Reshaping a nanobody interface against a DUF6894 protein

The target is a DUF6894 domain-containing protein from Rhizobium radiobacter, and the sequence used here may be one domain of it. The binder, a nanobody, sits on a site made of strands and their adjoining loops. All structures and binding effects described here are predicted by computation, not measured in a laboratory.

Target sequence: MPRYYFHVRDAEGLSVDFEGAEFACDDQACHEARQAAKEMLAEKILRDELLDSAQFEVVRADGALVARIPLMSVMRFRIAITQRFDDRD

Starting nanobody: QVQLQESGGGLVQAGGSLRLSCAASGTIFSNLAMGWYRQAPGKERELVAGIDTSGRTTYADSVKSRFTISRDNAKNTVYLQMNSLKPEDTAVYYCAAIDAEDPTPRYWGQGTQVTVSS

Backbone model:
Amino acid sequence: MPRYYFHVRDAEGLSVDFEGAEFACDDQACHEARQAAKEMLAEKILRDELLDSAQFEVVRADGALVARIPLMSVMRFRIAITQRFDDRD
Amino acid sequence: QVQLQESGGGLVQAGGSLRLSCAASGTIFSNLAMGWYRQAPGKERELVAGIDTSGRTTYADSVKSRFTISRDNAKNTVYLQMNSLKPEDTAVYYCAAIDAEDPTPRYWGQGTQVTVSS
Repeated sequence: MPRYYFHVRDAEGLSVDFEGAEFACDDQACHEARQAAKEMLAEKILRDELLDSAQFEVVRADGALVARIPLMSVMRFRIAITQRFDDRD
Repeated sequence: QVQLQESGGGLVQAGGSLRLSCAASGTIFSNLAMGWYRQAPGKERELVAGIDTSGRTTYADSVKSRFTISRDNAKNTVYLQMNSLKPEDTAVYYCAAIDAEDPTPRYWGQGTQVTVSS
């Protein structure tokens, strides 16, 4: 099974995945990256951290760049404005 | 093209120490994330330690507290200080580099043998 590396690039630079992991194919590696992105974004939300332009750079061990996956691309949005109403008459 | 040259391997008694060095050339060293890997006969190559461009480190559980990775950007060199060596640490140790500006290729040294006798 090919080995894949899941580097994270943000405004401060590249966090390198030294170990990587084996997956059957590129699609499976990218699926794993999207799942990891969801986990990372959830932690940032819980910590009230900025959701910035970080992305995975998925590299296969033979040197192929498989994908760049922005962490935010895994989010599903619908924007609603919460209105508070005075509970008096 | 990044070139990596390991040195410092050899034969050492259990409980002893060795310091491995890896000199890098061919690019701006401060852009390199550096790692040490090892491979024992009949086993897969495994991560030992890594150090990124900001100096943050990671270690395999089997070597934590015994091994220390460090870098000297003025000398274009990464080090692995190996203390309290065990026969299980016997392997060929490889230096690896990833250029943070172009992280697609991973560069490897030729390897240096470390043998720990009981």

Residues are numbered sequentially along each chain, not by an antibody scheme. The site includes target Y5, H7, R9, L14, S15 and V59 in strands, and V16 through E19, G63 and L65 in loops. At the start, binder A33, Y37, L47 and T58 gather around target F18, while CDR3 reaches across the strands. This nanobody is the first working design, and each new design is made from and compared with the working design of the moment.

The first design carries A100T, in CDR3, and ranks better. Like alanine, threonine lies against target L14 and keeps a backbone hydrogen bond with target R9, so the contacts do not explain the gain. T100 enters the working design.

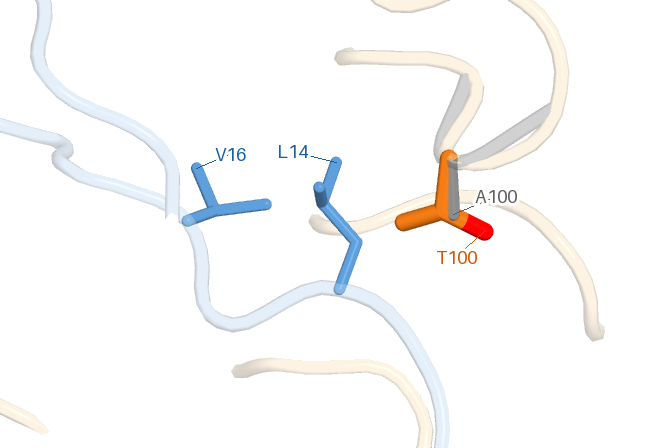
A100T beside target L14 and V16, with the old side chain in gray, the new one in orange and target residues in blue. The close-ups each come from a single predicted structure, whose polar contacts are dashed; the text counts only contacts that most of the models share.

With G35L, in CDR1, predicted affinity falls sharply. Glycine only grazes target F18, whereas leucine presses against it. Meanwhile binder A33 loses its contact with F18, and binder Y37 loses its hydrogen bond to the F18 backbone. The added bulk probably displaces F18 from its seat, a cost that outweighs separating the like charges of binder E44 and target E22. Glycine stays.

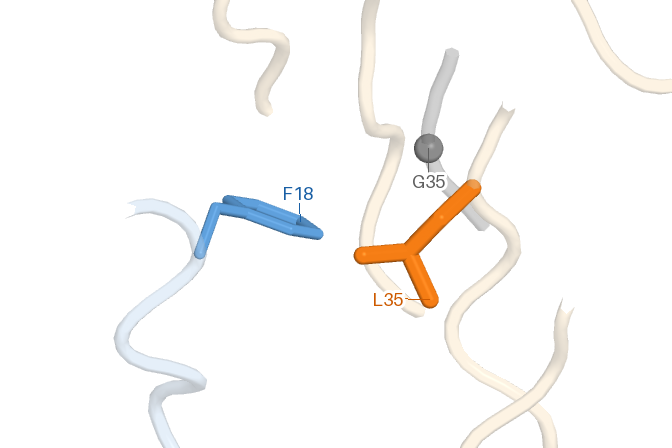
G35L beside target F18.

The design with D52Q, in CDR2, is predicted to bind far more tightly. Aspartate hardly reaches target F18, but glutamine lies along S15, V16 and F18 and hydrogen bonds to the V16 backbone. Binder R56 gains a hydrogen bond to target S15, and binder T104 shifts from target G63 and A64 to V59. A longer, uncharged side chain plausibly suits this largely nonpolar patch better than a carboxylate, which is costly to strip of water. Q52 is carried forward.

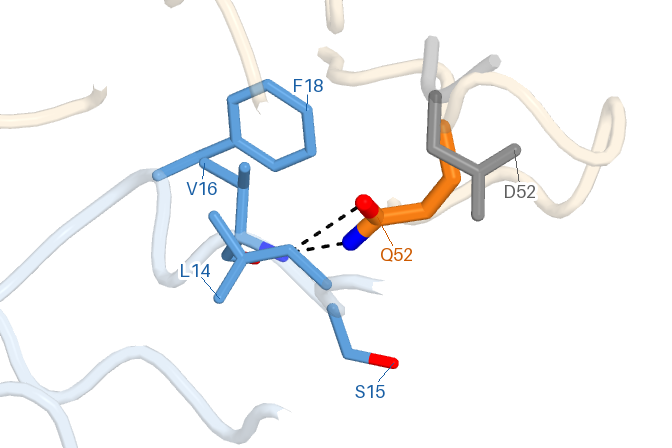
D52Q with target L14, S15, V16 and F18.

R56K/I98V/T104F/R106Y ranks worse. K56 loses the hydrogen bond to target S15, and the shorter V98 keeps target V16 but lets go of F18. F104 touches target V59 and L65, as threonine does. Y106 gains target H7, which binder P103 loses, but lacks arginine's hydrogen bonds to target Y5 and the F18 backbone. Any of these losses could matter, and none of the replacements is kept.

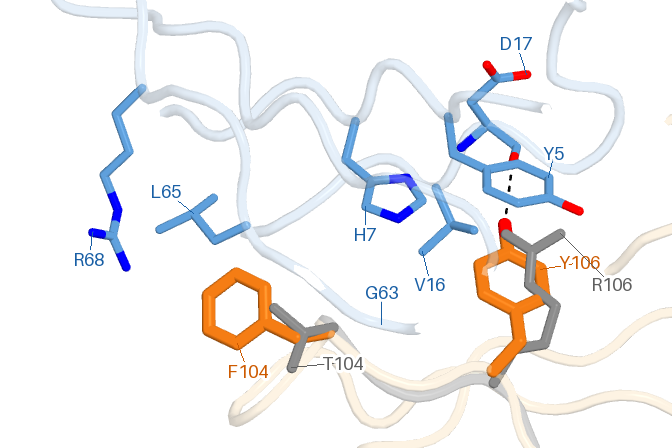
R106Y and T104F near target Y5, H7, D17 and L65.

For M34L/G50T/I51P/T104V, the predicted effect is strongly negative. Beforehand, binder positions 34, 50 and 51 lie at the fringe of target F18, and T104 rests on target V59 and L65. The variant cannot be placed reliably on the target, so its contacts are unknown. Proline may distort the strand leading into CDR2, but its effect is not isolated. The working design stands.

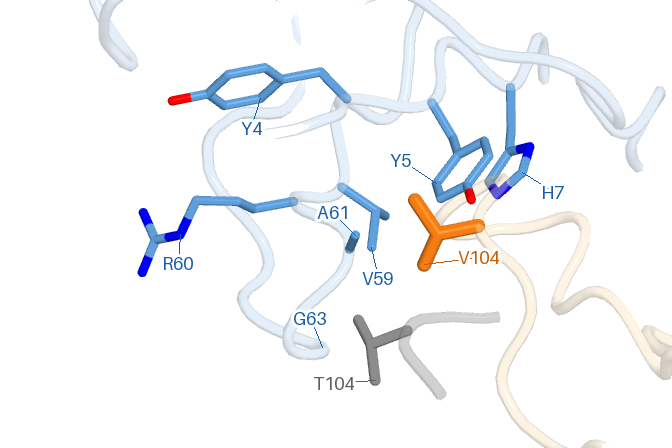
T104V, laid onto the earlier design's pose, near target H7, V59, A61 and G63.

I28T, in CDR1, leaves predicted affinity about the same. Neither side chain makes a lasting contact with the target, which is consistent with the change in polarity mattering little. I28 is retained.

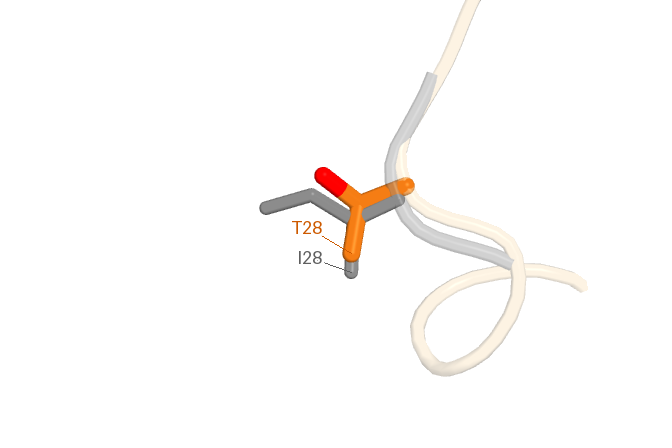
I28T, with no target residue close enough to draw.

I98Y, in CDR3, ranks far worse. Isoleucine sits against target V16 and F18, while the tyrosine variant has no dependable modelled position on the target. The larger ring may not fit among its present neighbors, though there are no contacts to confirm this. The working design keeps I98.

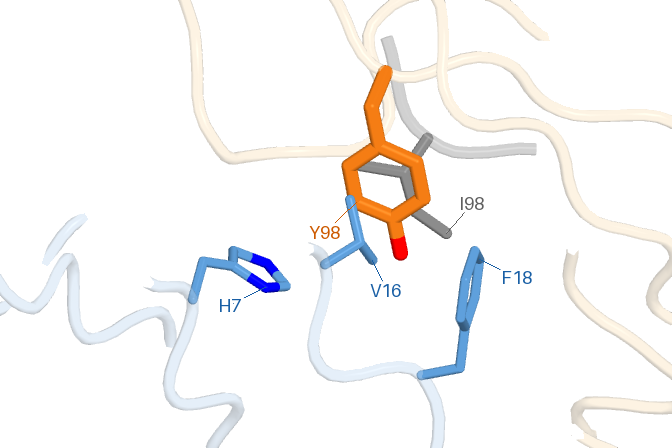
I98Y with target H7, V16 and F18.

With I98Y/D102Y/T104G/R106F, predicted affinity rises. Y98 now hydrogen bonds to target H7 and lies against H7, L14 and V16. F106 gives up arginine's hydrogen bonds and instead spreads its ring over target Y5, H7, V16 and F18. G104 only brushes the target, but its neighbors P103 and P105 settle on target L65 and G63, respectively. Position 102 has no stable contact before or after. Binder T58 slips away from target F18, P103 leaves target H7, and binder E44 is no longer close to target E22.

The tyrosine that is harmful alone is thus accommodated in company, perhaps because glycine lets the loop adjust or because phenylalanine makes a better neighbor. This design cannot apportion the credit, and all four replacements join the working design.

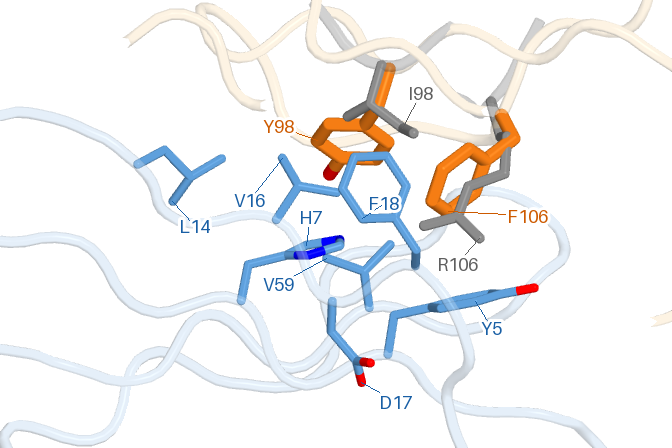
R106F and I98Y among target Y5, H7, L14, V16 and F18.

A33Y/G50D/P103L/F106L is predicted to bind far more weakly. In the working design, A33 touches target V16 and F18, G50 borders F18, and P103 and F106 provide CDR3 contacts. No trustworthy complex emerges for the variant. Crowding or charge beside F18 and loss of the ring at 106 are all possible causes, and the set is dropped.

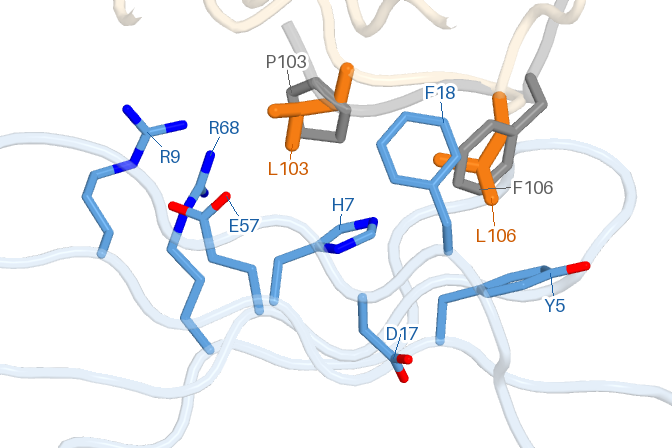
F106L and P103L near target Y5, H7, R9 and F18.

Predicted affinity falls steeply with M34Y/G35L/I51L/Y98N. Positions 34 and 51 remain marginal to target F18, while L35 again pushes against it. N98 keeps target V16 but loses L14 and H7, including the hydrogen bond. G35L is already costly alone, and the smaller residue at 98 may add to the cost. Nothing is carried forward.

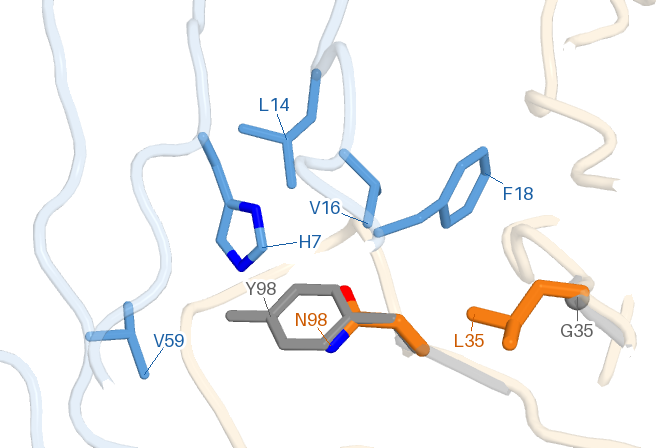
Y98N and G35L with target H7, L14, V16 and F18.

The predicted effect of T100I is roughly neutral. Isoleucine preserves the backbone hydrogen bond with target R9 and the contact with L14, although binder L47 loses touch with target E19. The threonine hydroxyl therefore seems dispensable, but without a gain T100 stays.

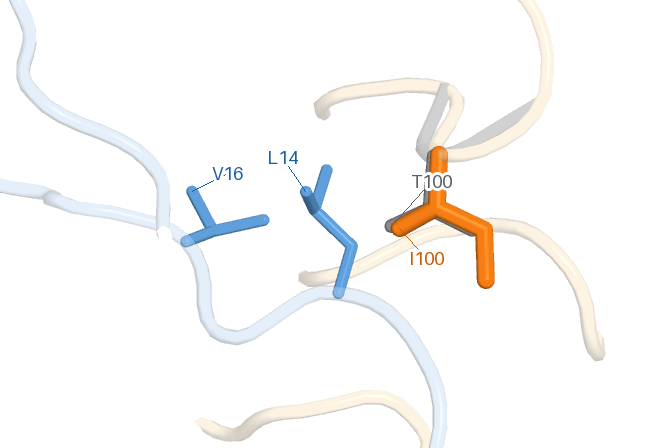
T100I beside target L14 and V16.

The Y98L design ranks worse. Leucine still meets target H7 and V16, but it cannot hydrogen bond to H7 and no longer reaches L14. Binder F106 also loses H7, and binder L47 loses target E19. Hydrophobic character alone appears insufficient in this version of the loop, and Y98 remains.

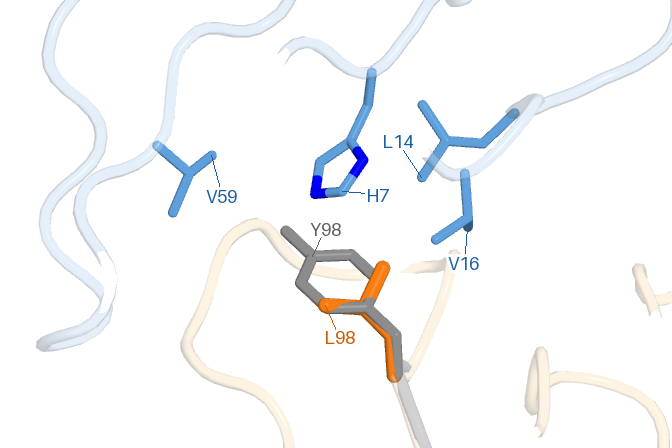
Y98L with target H7, L14, V16 and V59.

T100S ranks about level with the working design. Serine has the same backbone hydrogen bond with target R9 and the same contact with L14. An interaction through the backbone could explain why serine, threonine and isoleucine are interchangeable, though not why alanine ranks below threonine earlier. T100 is kept.

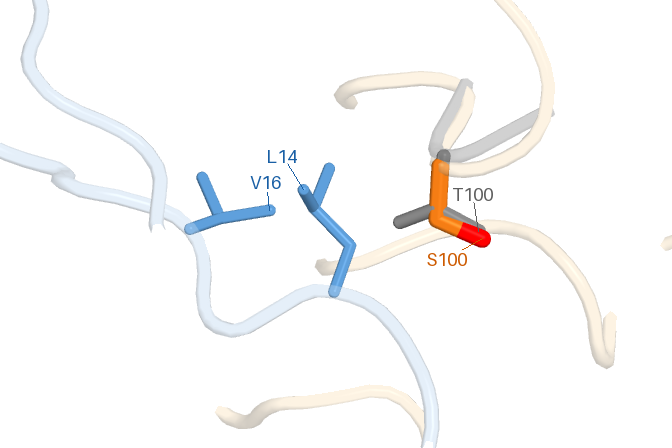
T100S beside target L14 and V16.

Y98I restores the starting residue, and predicted affinity falls. Like leucine, isoleucine touches target H7 and V16 without the hydrogen bond or the L14 contact. Binder F106 again loses H7, P103 moves from target L65 to L14, and binder E44 returns to the vicinity of target E22. This reversal isolates position 98: tyrosine is preferred in the remodelled CDR3, although isoleucine is much preferred in the earlier one. Y98 stays.

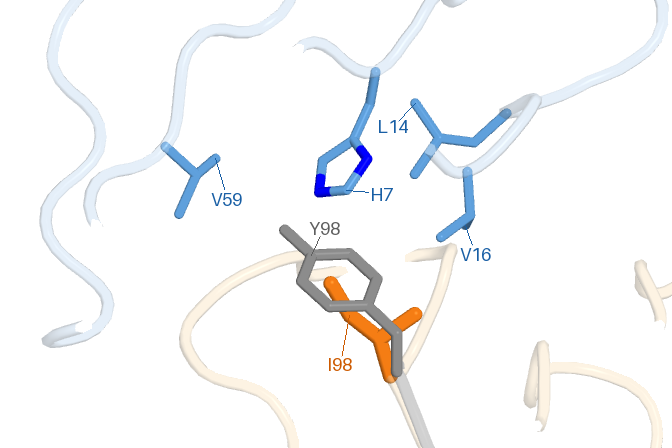
Y98I with target H7, L14, V16 and V59.

The design with Q52F is predicted to bind about as tightly as the working design. Phenylalanine covers target S15, V16 and F18 as glutamine does, and binder T58 regains F18. The hydrogen bonds from position 52 to the V16 backbone and from binder R56 to S15 both disappear. Covering this patch with an uncharged side chain may matter more than those bonds, or the added nonpolar contact may compensate for them. Q52 is retained.

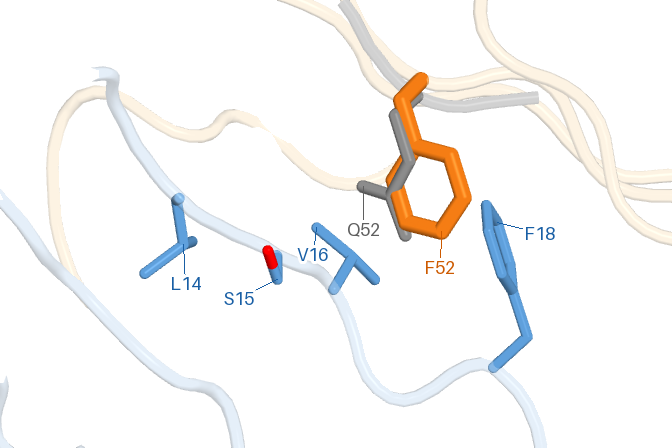
Q52F with target L14, S15, V16 and F18.

G35N/I51V/T100V/F106W has a large negative predicted effect. N35 bears on target F18, while V51 and V100 keep the contacts of the residues they replace. W106 holds target Y5, V16 and F18 but loses H7. Filling the space at position 35 is again a suspect, although the larger ring at 106 cannot be excluded. The working design is unchanged.

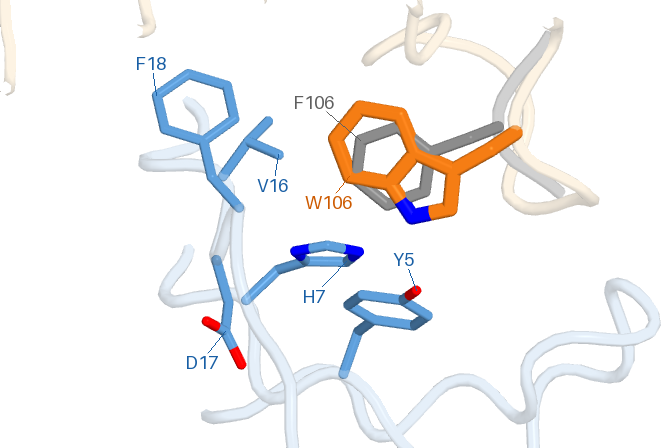
F106W among target Y5, H7, V16, D17 and F18.

Q52A/P103L/G104L/F106I ranks far worse. Its placement is too uncertain to read contacts from. Alanine removes most of a side chain that spans target S15, V16 and F18, and isoleucine replaces the ring that lies on target Y5 and H7. Exchanging proline and glycine may also reshape CDR3. These effects cannot be separated, and the set is discarded.

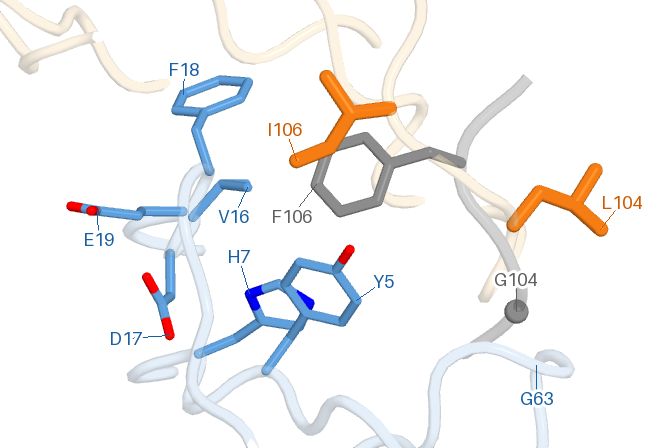
F106I and G104L near target Y5, H7, V16, F18 and G63.

With G35L/Q52A/T58K/T100Y, the nanobody is predicted to bind much more weakly. No reliable bound arrangement is found, so the fate of the contacts from position 100 to target R9 and L14 is unknown. The design repeats the costly leucine at 35, shortens residue 52 and puts a charge near target F18, any of which might contribute. None is adopted.

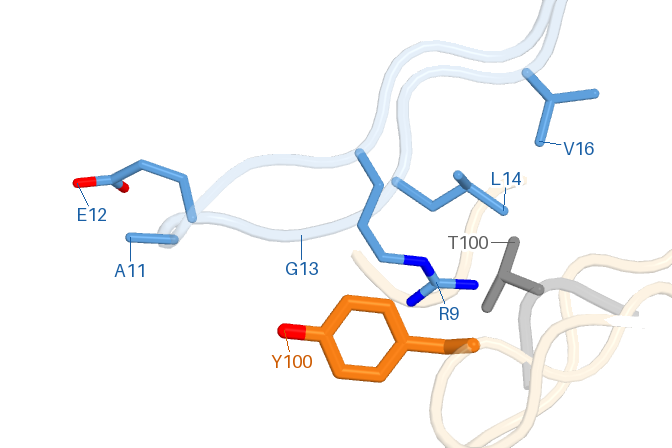
T100Y near target R9, E12, L14 and V16.

The best design overall is therefore D52Q/I98Y/A100T/D102Y/T104G/R106F. It ranks far better than the starting nanobody, and its interface is predicted with confidence.

Final sequence: QVQLQESGGGLVQAGGSLRLSCAASGTIFSNLAMGWYRQAPGKERELVAGIQTSGRTTYADSVKSRFTISRDNAKNTVYLQMNSLKPEDTAVYYCAAYDTEYPGPFYWGQGTQVTVSS

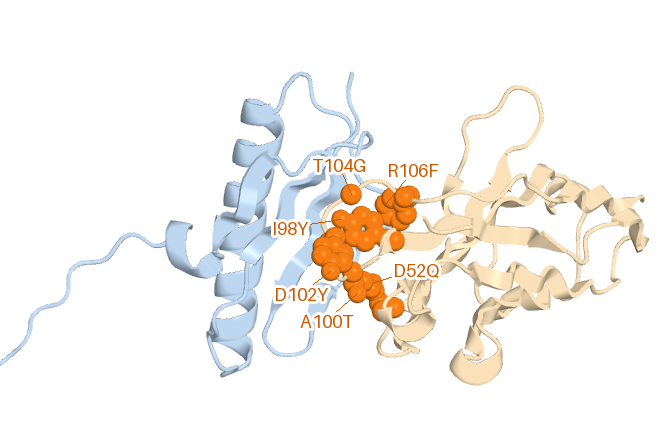
The final complex, with the target in pale blue, the binder in pale orange and side chains that differ from the start as orange spheres.

Against this target, the predictions favor a binder that encloses target V16 and F18 without crowding them. Binder A33, Y37 and L47 form the seat for F18, with glycine at 35 apparently leaving the necessary room. Position 52 does best with an uncharged side chain large enough to span target S15, V16 and F18, either glutamine or phenylalanine. In CDR3, the favored arrangement places Y98 and F106 against target H7 and V16, with tyrosine supplying a hydrogen bond, while P103 and P105 rest on target L65 and G63. Position 100 holds a backbone hydrogen bond with target R9 and accepts threonine, serine or isoleucine.

The predictions argue against added bulk at binder position 35, aspartate at 52, and leucine or isoleucine at 98 in the remodelled loop. They favor tyrosine at 98 only in the company of Y102, G104 and F106, so those residues are best carried as a set.